# Substitutions in a minibinder against TusB

The target was sulfurtransferase complex subunit TusB from Aeromonadales.

Target sequence: MLHTVKDSPLNHHTLAQALHYMQPGDRLLLWQDAVIALSAPVWRVQLEPLAANGALYVMQEDLQARGLVADFGQPLAMAELVELIAELGSPQAWS

Starting binder: SMRAARELEAAIERQIRRLENNGMHDNARELRKQADKVLKVFYAAARSPSEIKSRQYLIQAKRELEGFLFLLAKFLAQLKEKLAAQ

Backbone model:
Amino acid sequence: MLHTVKDSPLNHHTLAQALHYMQPGDRLLLWQDAVIALSAPVWRVQLEPLAANGALYVMQEDLQARGLVADFGQPLAMAELVELIAELGSPQAWS
Amino acid sequence: SMRAARELEAAIERQIRRLENNGMHDNARELRKQADKVLKVFYAAARSPSEIKSRQYLIQAKRELEGFLFLLAKFLAQLKEKLAAQ
């Protein structure tokens, strides 16, 4: 299953919720304001293991819009997101 | 970038044709209406010389893209059910 998180972890609990309910084999997409989690050391501890397993995606356009560079996780273009949804089906969106 | 916009357009077109090729013409038509909204805004972002305007367009494009992805997942689930019933 694909989990998606779009809200900033600075003022929302949705990333923490997604990480808590994910099961083995699930994948996580960070997009929109949620991409700032990649710049936060507190979140790096929980996100790096997902990235090491190939289970962490980050929207490239959202990083670029915020002047961020991801050191880990798989950057996605919008085209790749369309194909991912077609492969995995309806995501669990955390908002 | 214009390359990213063209790649998105190709990915979207592939999924719309998948619905059409399986007889889901009304679903494909609805999905194409949402796709046109997404692509219009994404191309506007790609063509903008202003970083501020490009960011504004990308925020709008994300709202439209969420709507598109919701419809896509819904219609592909319906296609899966249709094929399983045959």
């Amino acid at each position: 299953m694909l989990h998606t998180v779009k809200d900033s972890p600075l003022n929302h609990h949705t990333l923490a919720q997604a990480l808590h309910y994910m099961q083995p084999g699930d994948r996580l997409l960070l997009w929109q304001d949620a991409v700032i989690a990649l710049s936060a050391p507190v979140w790096r501890v929980q996100l790096e293991p997902l990235a090491a397993n190939g289970a962490l995606y980050v929207m490239q356009e959202d990083l670029q819009a915020r002047g961020l560079v991801a050191d880990f996780g798989q950057p996605l273009a919008m085209a790749e997101l369309v194909e991912l949804i077609a492969e995995l089906g309806s995501p669990q969106a955390w908002s | 970038s214009m390359r990213a916009a063209r790649e998105l357009e190709a990915a979207i077109e592939r999924q719309i044709r998948r619905l059409e090729n399986n007889g889901m013409h009304d679903n494909a038509r609805e999905l194409r209406k949402q796709a046109d909204k997404v692509l219009k805004v994404f191309y506007a972002a790609a063509r903008s010389p202003s970083e501020i305007k490009s960011r504004q367009y990308l925020i709008q494009a994300k709202r439209e893209l969420e709507g598109f992805l919701f419809l896509l997942a819904k219609f592909l689930a319906q296609l899966k059910e249709k094929l399983a019933a045959q």

All structures and binding changes here came from computational prediction, with nothing measured at the bench.

## Helix 3 and the target's C-terminal loop

The first candidate, E66->H + L69->F + A73->E, was strongly disfavored by the calculation. H66 lost the glutamate's salt bridge to target K6 and its packing against target W31, while F69 and E73 kept their predecessors' partners. Those losses may have contributed, but no substitution could be blamed individually.

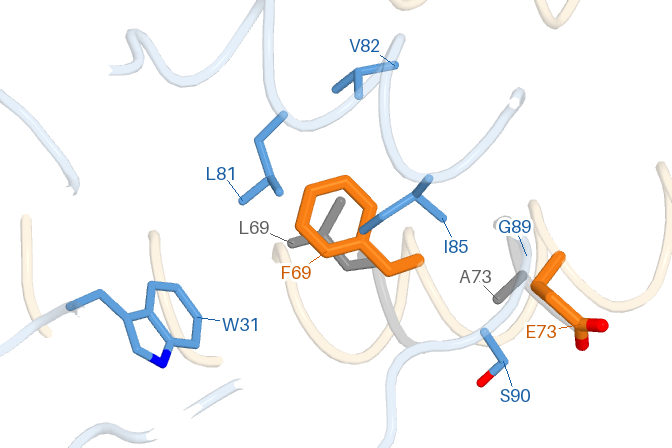
L69->F and A73->E near target W31, L81, V82, I85 and S90, with old side chains gray, new ones orange and target residues blue. Each close-up shows one of several predicted models, with close polar atoms joined by dashes; the discussion ignores those that don't recur across predictions.

A73->P improved predicted binding, making this candidate the incumbent. Alanine had reached only target S90, whereas proline also met I85 and G89, and binder L72 gained contact with target A86. Proline usually strains a helix, but its compact ring apparently suited the spot where the target's helix gave way to a loop.

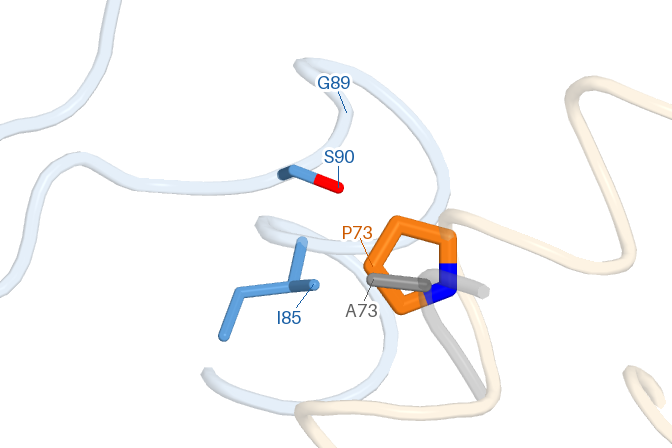
A73->P beside target I85, G89 and S90.

## Helix 1 and the target helix from M78 to A86

Q15->D brought a large predicted loss. Glutamine had hydrogen-bonded to target E83 and rested against A86, and without it the binder could not be placed reliably. The shorter, negatively charged aspartate was probably repelled by E83.

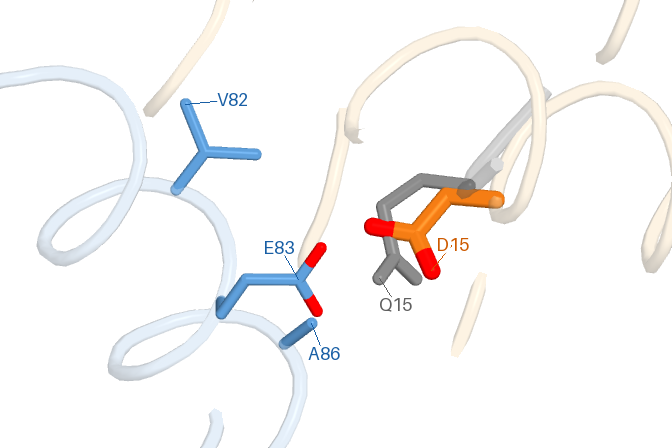
Q15->D laid onto the earlier design's pose, near target V82, E83 and A86.

With I12->A, predicted binding was essentially unchanged. Isoleucine had only grazed target V82, so trimming it removed little. The incumbent kept I12.

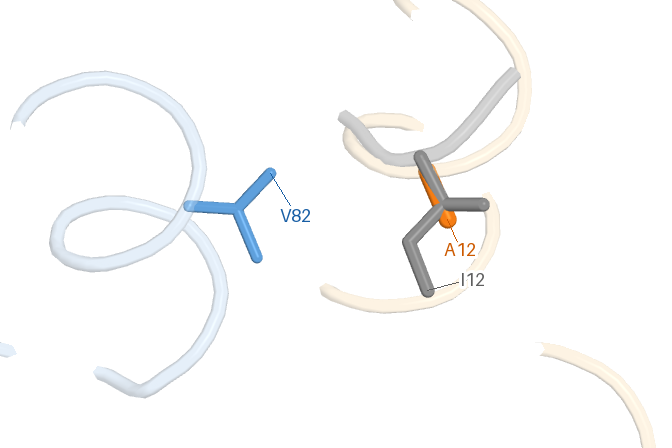
I12->A near target V82.

The calculation disfavored L8->F + F42->H + K74->E. F8 reached target V82 as well as M78, while H42 and E74 formed hydrogen bonds to target E61 and S90, respectively. Helix 3 also gained packing against target W31. However, binder A11, Q15 and L69 lost packing against target E83, A86 and V82, respectively, suggesting that the new contacts came at the expense of fit along the target helix.

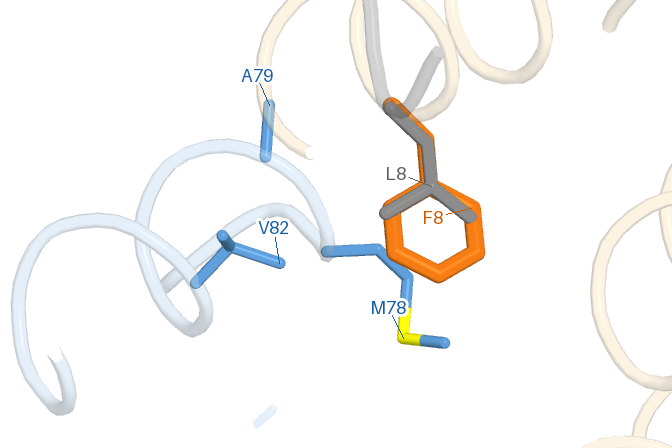
L8->F beside target M78, A79 and V82.

## Along binder helix 3

Predicted binding fell sharply with P73->Y. Despite its size, tyrosine touched only target S90, giving up I85 and G89, and binder L72 lost target A86. The contacts that had arrived with proline thus left with it, pointing to shape as more important than bulk here.

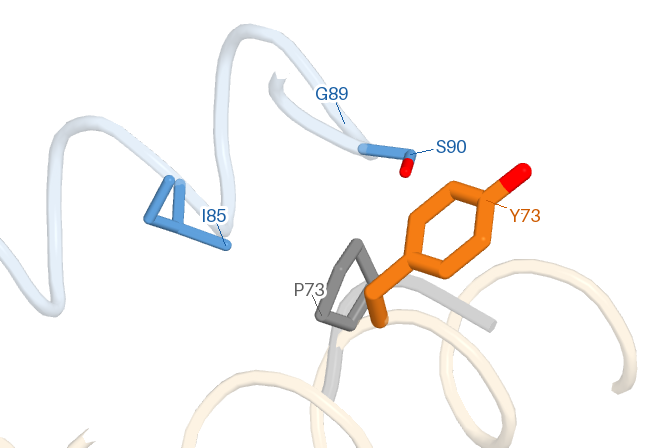
P73->Y near target I85, G89 and S90.

E7->H + L69->A + L72->E was heavily disfavored by the calculation and gave no dependable binding pose. E7 had been peripheral, but L69 had sat against target L81, V82 and I85, and L72 against target A86. Shrinking one leucine and replacing the other with a charge plausibly undermined this hydrophobic patch.

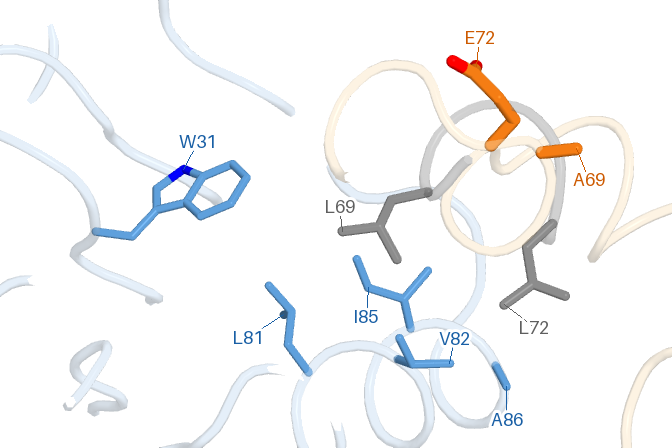
L69->A and L72->E laid onto the earlier design's pose, near target W31, L81, V82, I85 and A86.

A85->S made no appreciable difference to predicted binding and was not kept. Neither residue, at the far end of the binder, made lasting contact with the target.

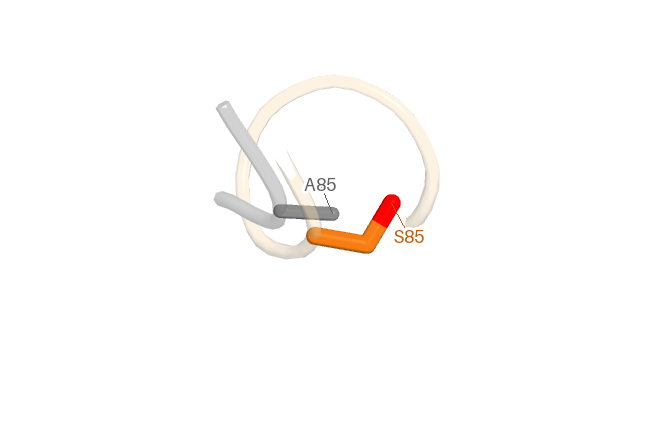
A85->S, with no target residue close enough to draw.

E66->V left predicted binding about level, and the incumbent retained E66. Valine gave up the salt bridge to target K6 and only brushed W31. The bridge therefore looked dispensable, making its loss alone an unlikely explanation for the first candidate's result.

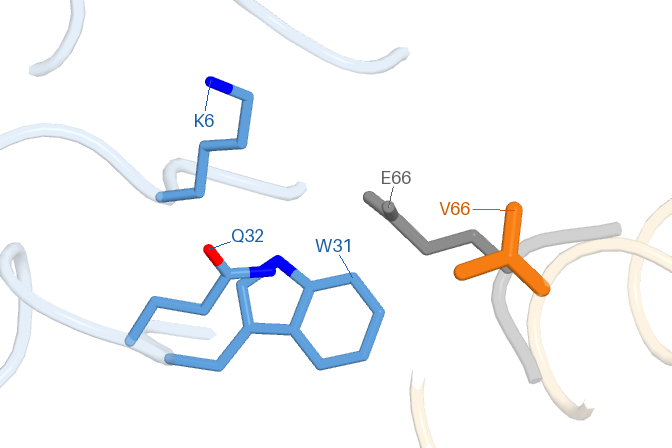
E66->V beside target K6, W31 and Q32.

## The nonpolar surface around target M78 and V82

A11->F caused a large predicted loss. Alanine had fitted against target A79, V82 and E83, while phenylalanine traded A79 for A86. Binder R14 lost its salt bridge to target E83, and Q15 lost both its hydrogen bond and its packing. The ring probably crowded these neighbors away from their partners.

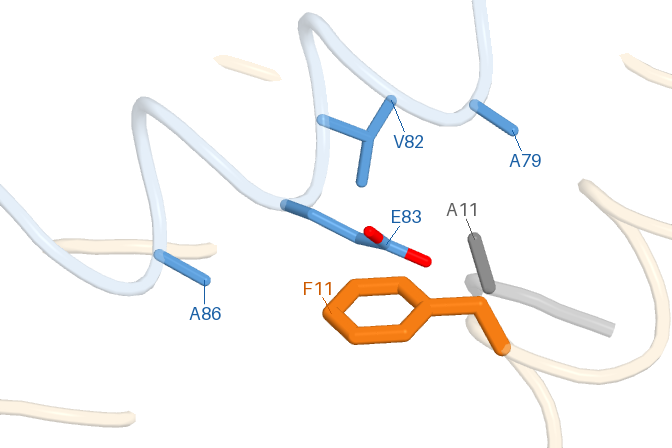
A11->F against target A79, V82, E83 and A86.

L69->W greatly reduced predicted binding. Tryptophan kept target L81 and I85 and reached W31 and P91, but let go of V82. Binder Q15 again lost target E83 and A86, and binder K62 lost target M78, suggesting that the large ring disturbed the fit well beyond its own site.

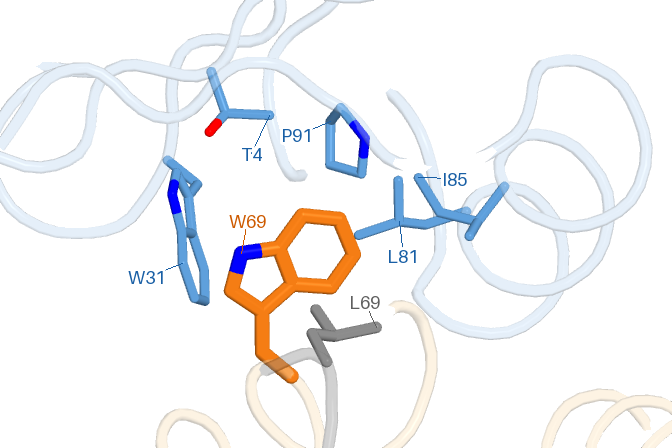
L69->W near target T4, W31, L81, I85 and P91, with the old binder laid onto the new pose.

A5->V gave a predicted gain and joined P73 in the incumbent. Alanine had made no stable contact, and valine only skimmed target M78. Binder E66 gained packing against target K6, but binder K62 and L65 lost target M78, and binder A11 lost target E83. These contacts did not explain the gain.

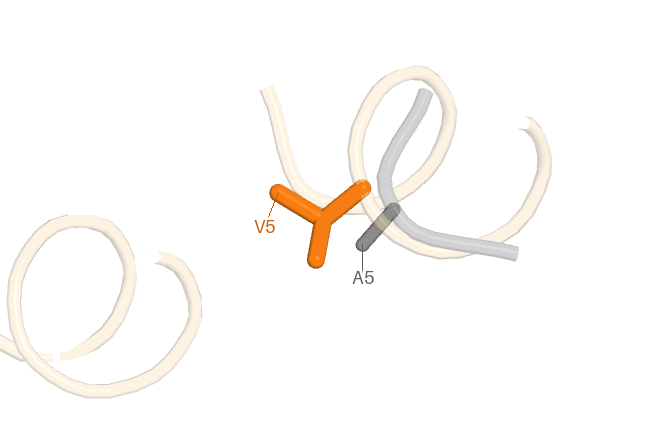
A5->V, with no target residue near enough to be shown.

The calculation strongly disfavored E7->Q + L8->F + L69->I. Position 7 stayed marginal, and F8 again added target V82. I69 kept target I85 and gained W31 but lost L81 and V82. Isoleucine branches closer to the backbone and may have fitted this patch less well than leucine, though F8 could also have contributed.

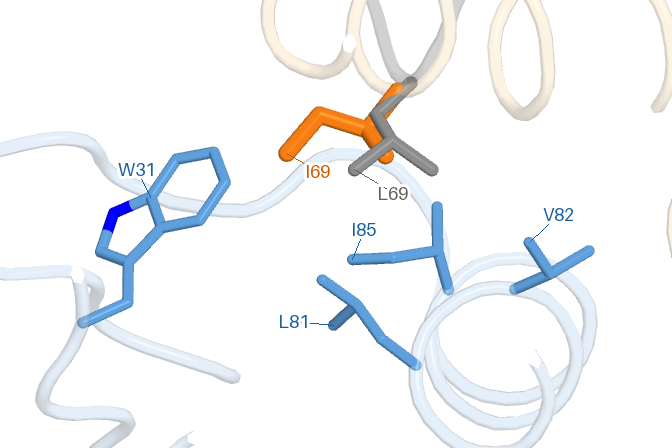
L69->I beside target W31, L81, V82 and I85.

## Around target E61 and D62, and the binder's outer surface

Predicted binding was reduced by I12->M + S48->E + K62->R. Position 12 still only grazed target V82, and position 48 remained off the interface. R62 preserved the salt bridge to target D62 but lost lysine's packing against W31 and Q32, so conserving the charge did not conserve the fit.

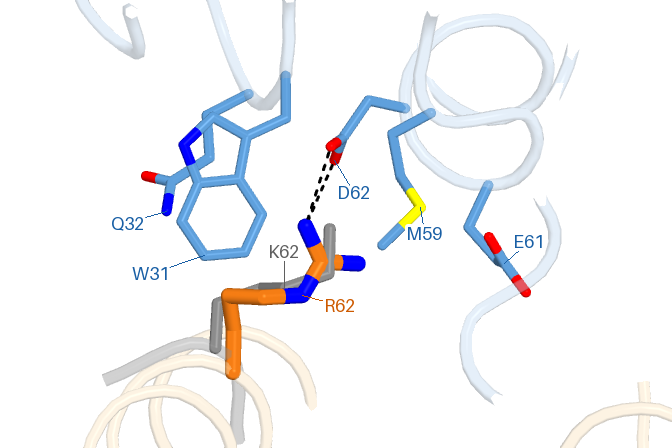
K62->R near target W31, Q32, M59, E61 and D62.

R3->E was neutral in the calculation and was not carried forward. Neither side chain engaged the target, which probably explained why a charge reversal was tolerated.

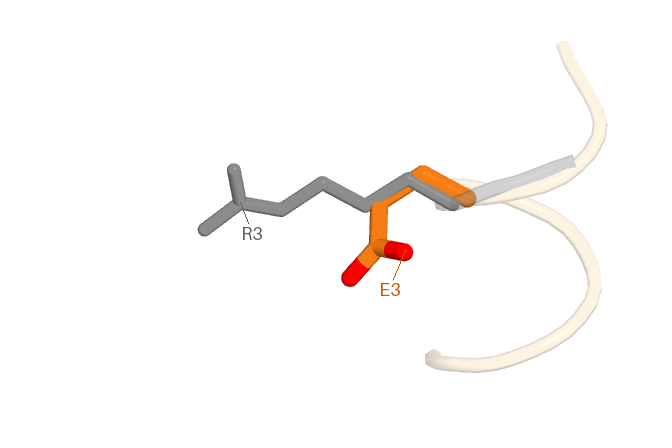
R3->E, with no target residue within drawing range.

A4->M + L8->K + K62->R produced a large predicted loss. M4 lost alanine's faint contact with target M78. K8 kept M78 and formed a salt bridge to target E61, while R62 switched from target D62 to D33, close to the positively charged target R66. The whole binder shifted, and its L69 lost target V82. Repulsion and displaced packing may have outweighed the new salt bridges.

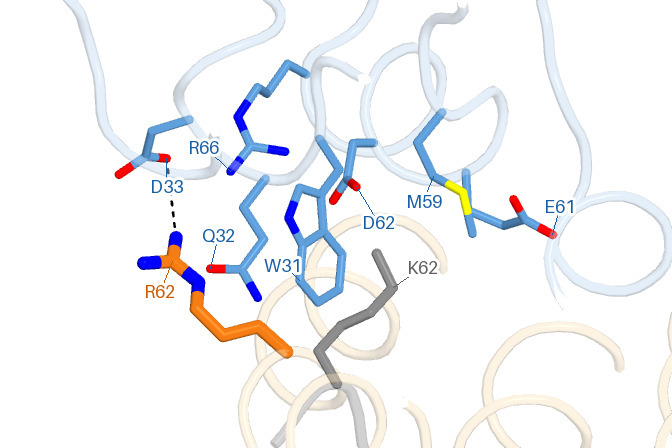
K62->R among target Q32, D33, D62 and R66.

## Where the binder helices met target W31, E61 and M78

Predicted binding dropped steeply with A11->E + E66->W + F68->L, and no reliable pose emerged. Previously, A11 had touched target A79 and V82, E66 target K6 and W31, and F68 target V82. A glutamate in the tight space near target E83 was a plausible culprit, but it was not tested alone.

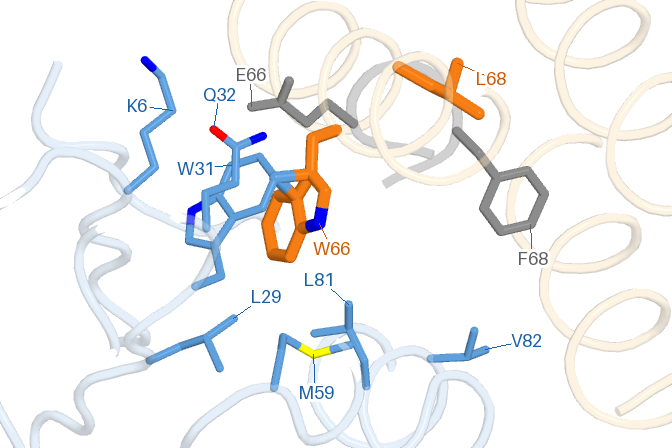
E66->W and F68->L near target K6, W31, Q32, L81 and V82.

F42->R left predicted binding roughly unchanged, so the incumbent stood. Arginine lay against target M78 as phenylalanine had, perhaps through its aliphatic stem, and extra packing by binder A11 and K62 brought no clear benefit.

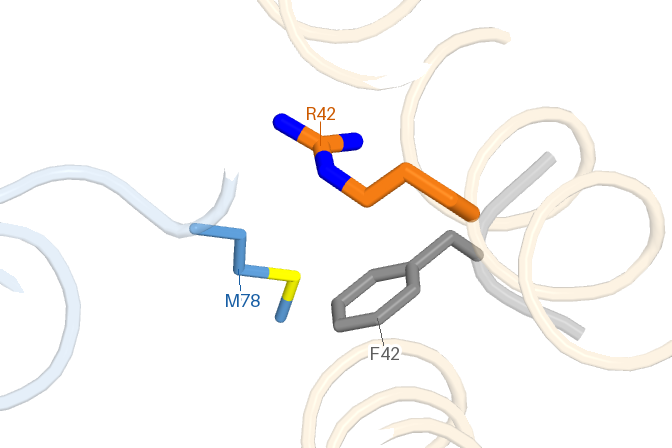
F42->R beside target M78.

R18->Q + F42->Y + K62->S was favored by the calculation and became the incumbent. Q18 gave up a glancing contact with target A86. Y42 kept target M78 while packing against and hydrogen-bonding to E61. S62 replaced lysine's salt bridge and packing with a hydrogen bond to target D62 and a backbone hydrogen bond to target Q32. Binder R55 and L58 gained contact with target A65 and E61, respectively. A smaller residue at 62 may have let this edge settle closer, although the substitutions were not separated.

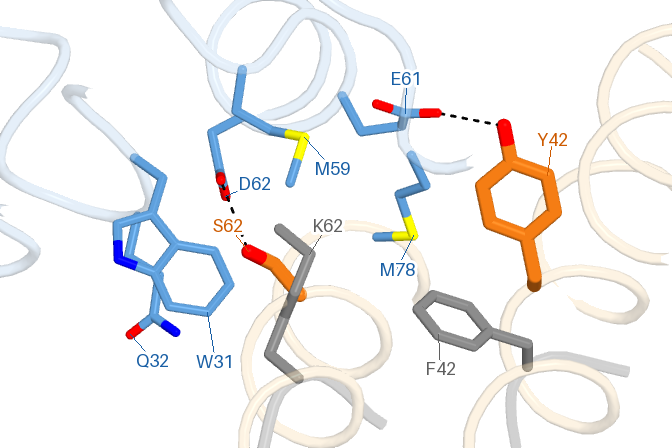
K62->S and F42->Y near target W31, Q32, E61, D62 and M78.

## The interface as a whole

The best design carried A5->V + R18->Q + F42->Y + K62->S + A73->P. Its predicted binding was greatly improved over the start, and its interface was modelled with confidence.

Final binder: SMRAVRELEAAIERQIRQLENNGMHDNARELRKQADKVLKVYYAAARSPSEIKSRQYLIQASRELEGFLFLLPKFLAQLKEKLAAQ

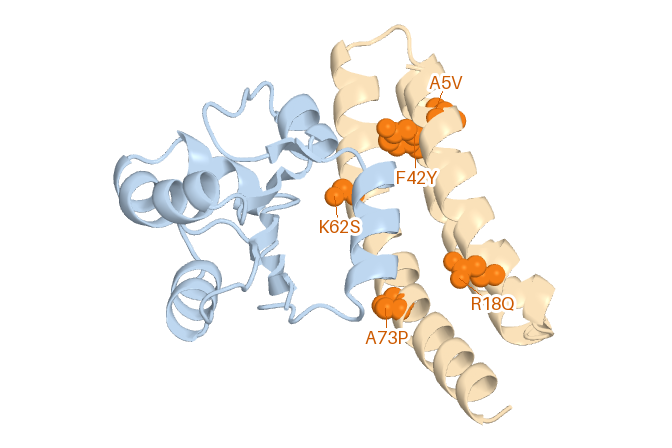
The final complex, with the target pale blue, the binder pale orange and side chains that differ from the start as orange spheres.

The predictions favored closely fitted nonpolar side chains along the target helix: binder L8 and L65 on target M78, F68 on target V82, L69 on target L81, V82 and I85, and L72 and L76 on target A86. Proline was the preferred residue tried at binder position 73, against target G89 and S90. Near target E83, the preferred arrangement was a small residue at binder position 11, with R14 supplying a salt bridge and Q15 a hydrogen bond. At the acidic edge formed by target E61 and D62, the hydroxyl-bearing binder residues Y42 and S62 were favored as a set with Q18. Binder V5 was also favored, without a clear structural reason.

The calculation tolerated the single substitutions at binder positions 3, 12, 42, 66 and 85. It disfavored large aromatics at 11, 69 and 73, aspartate at 15, and every combination that replaced L8 or L69 or introduced R62. Extra contacts elsewhere generally brought no predicted gain when binder Q15 or L69 lost its hold on the target helix.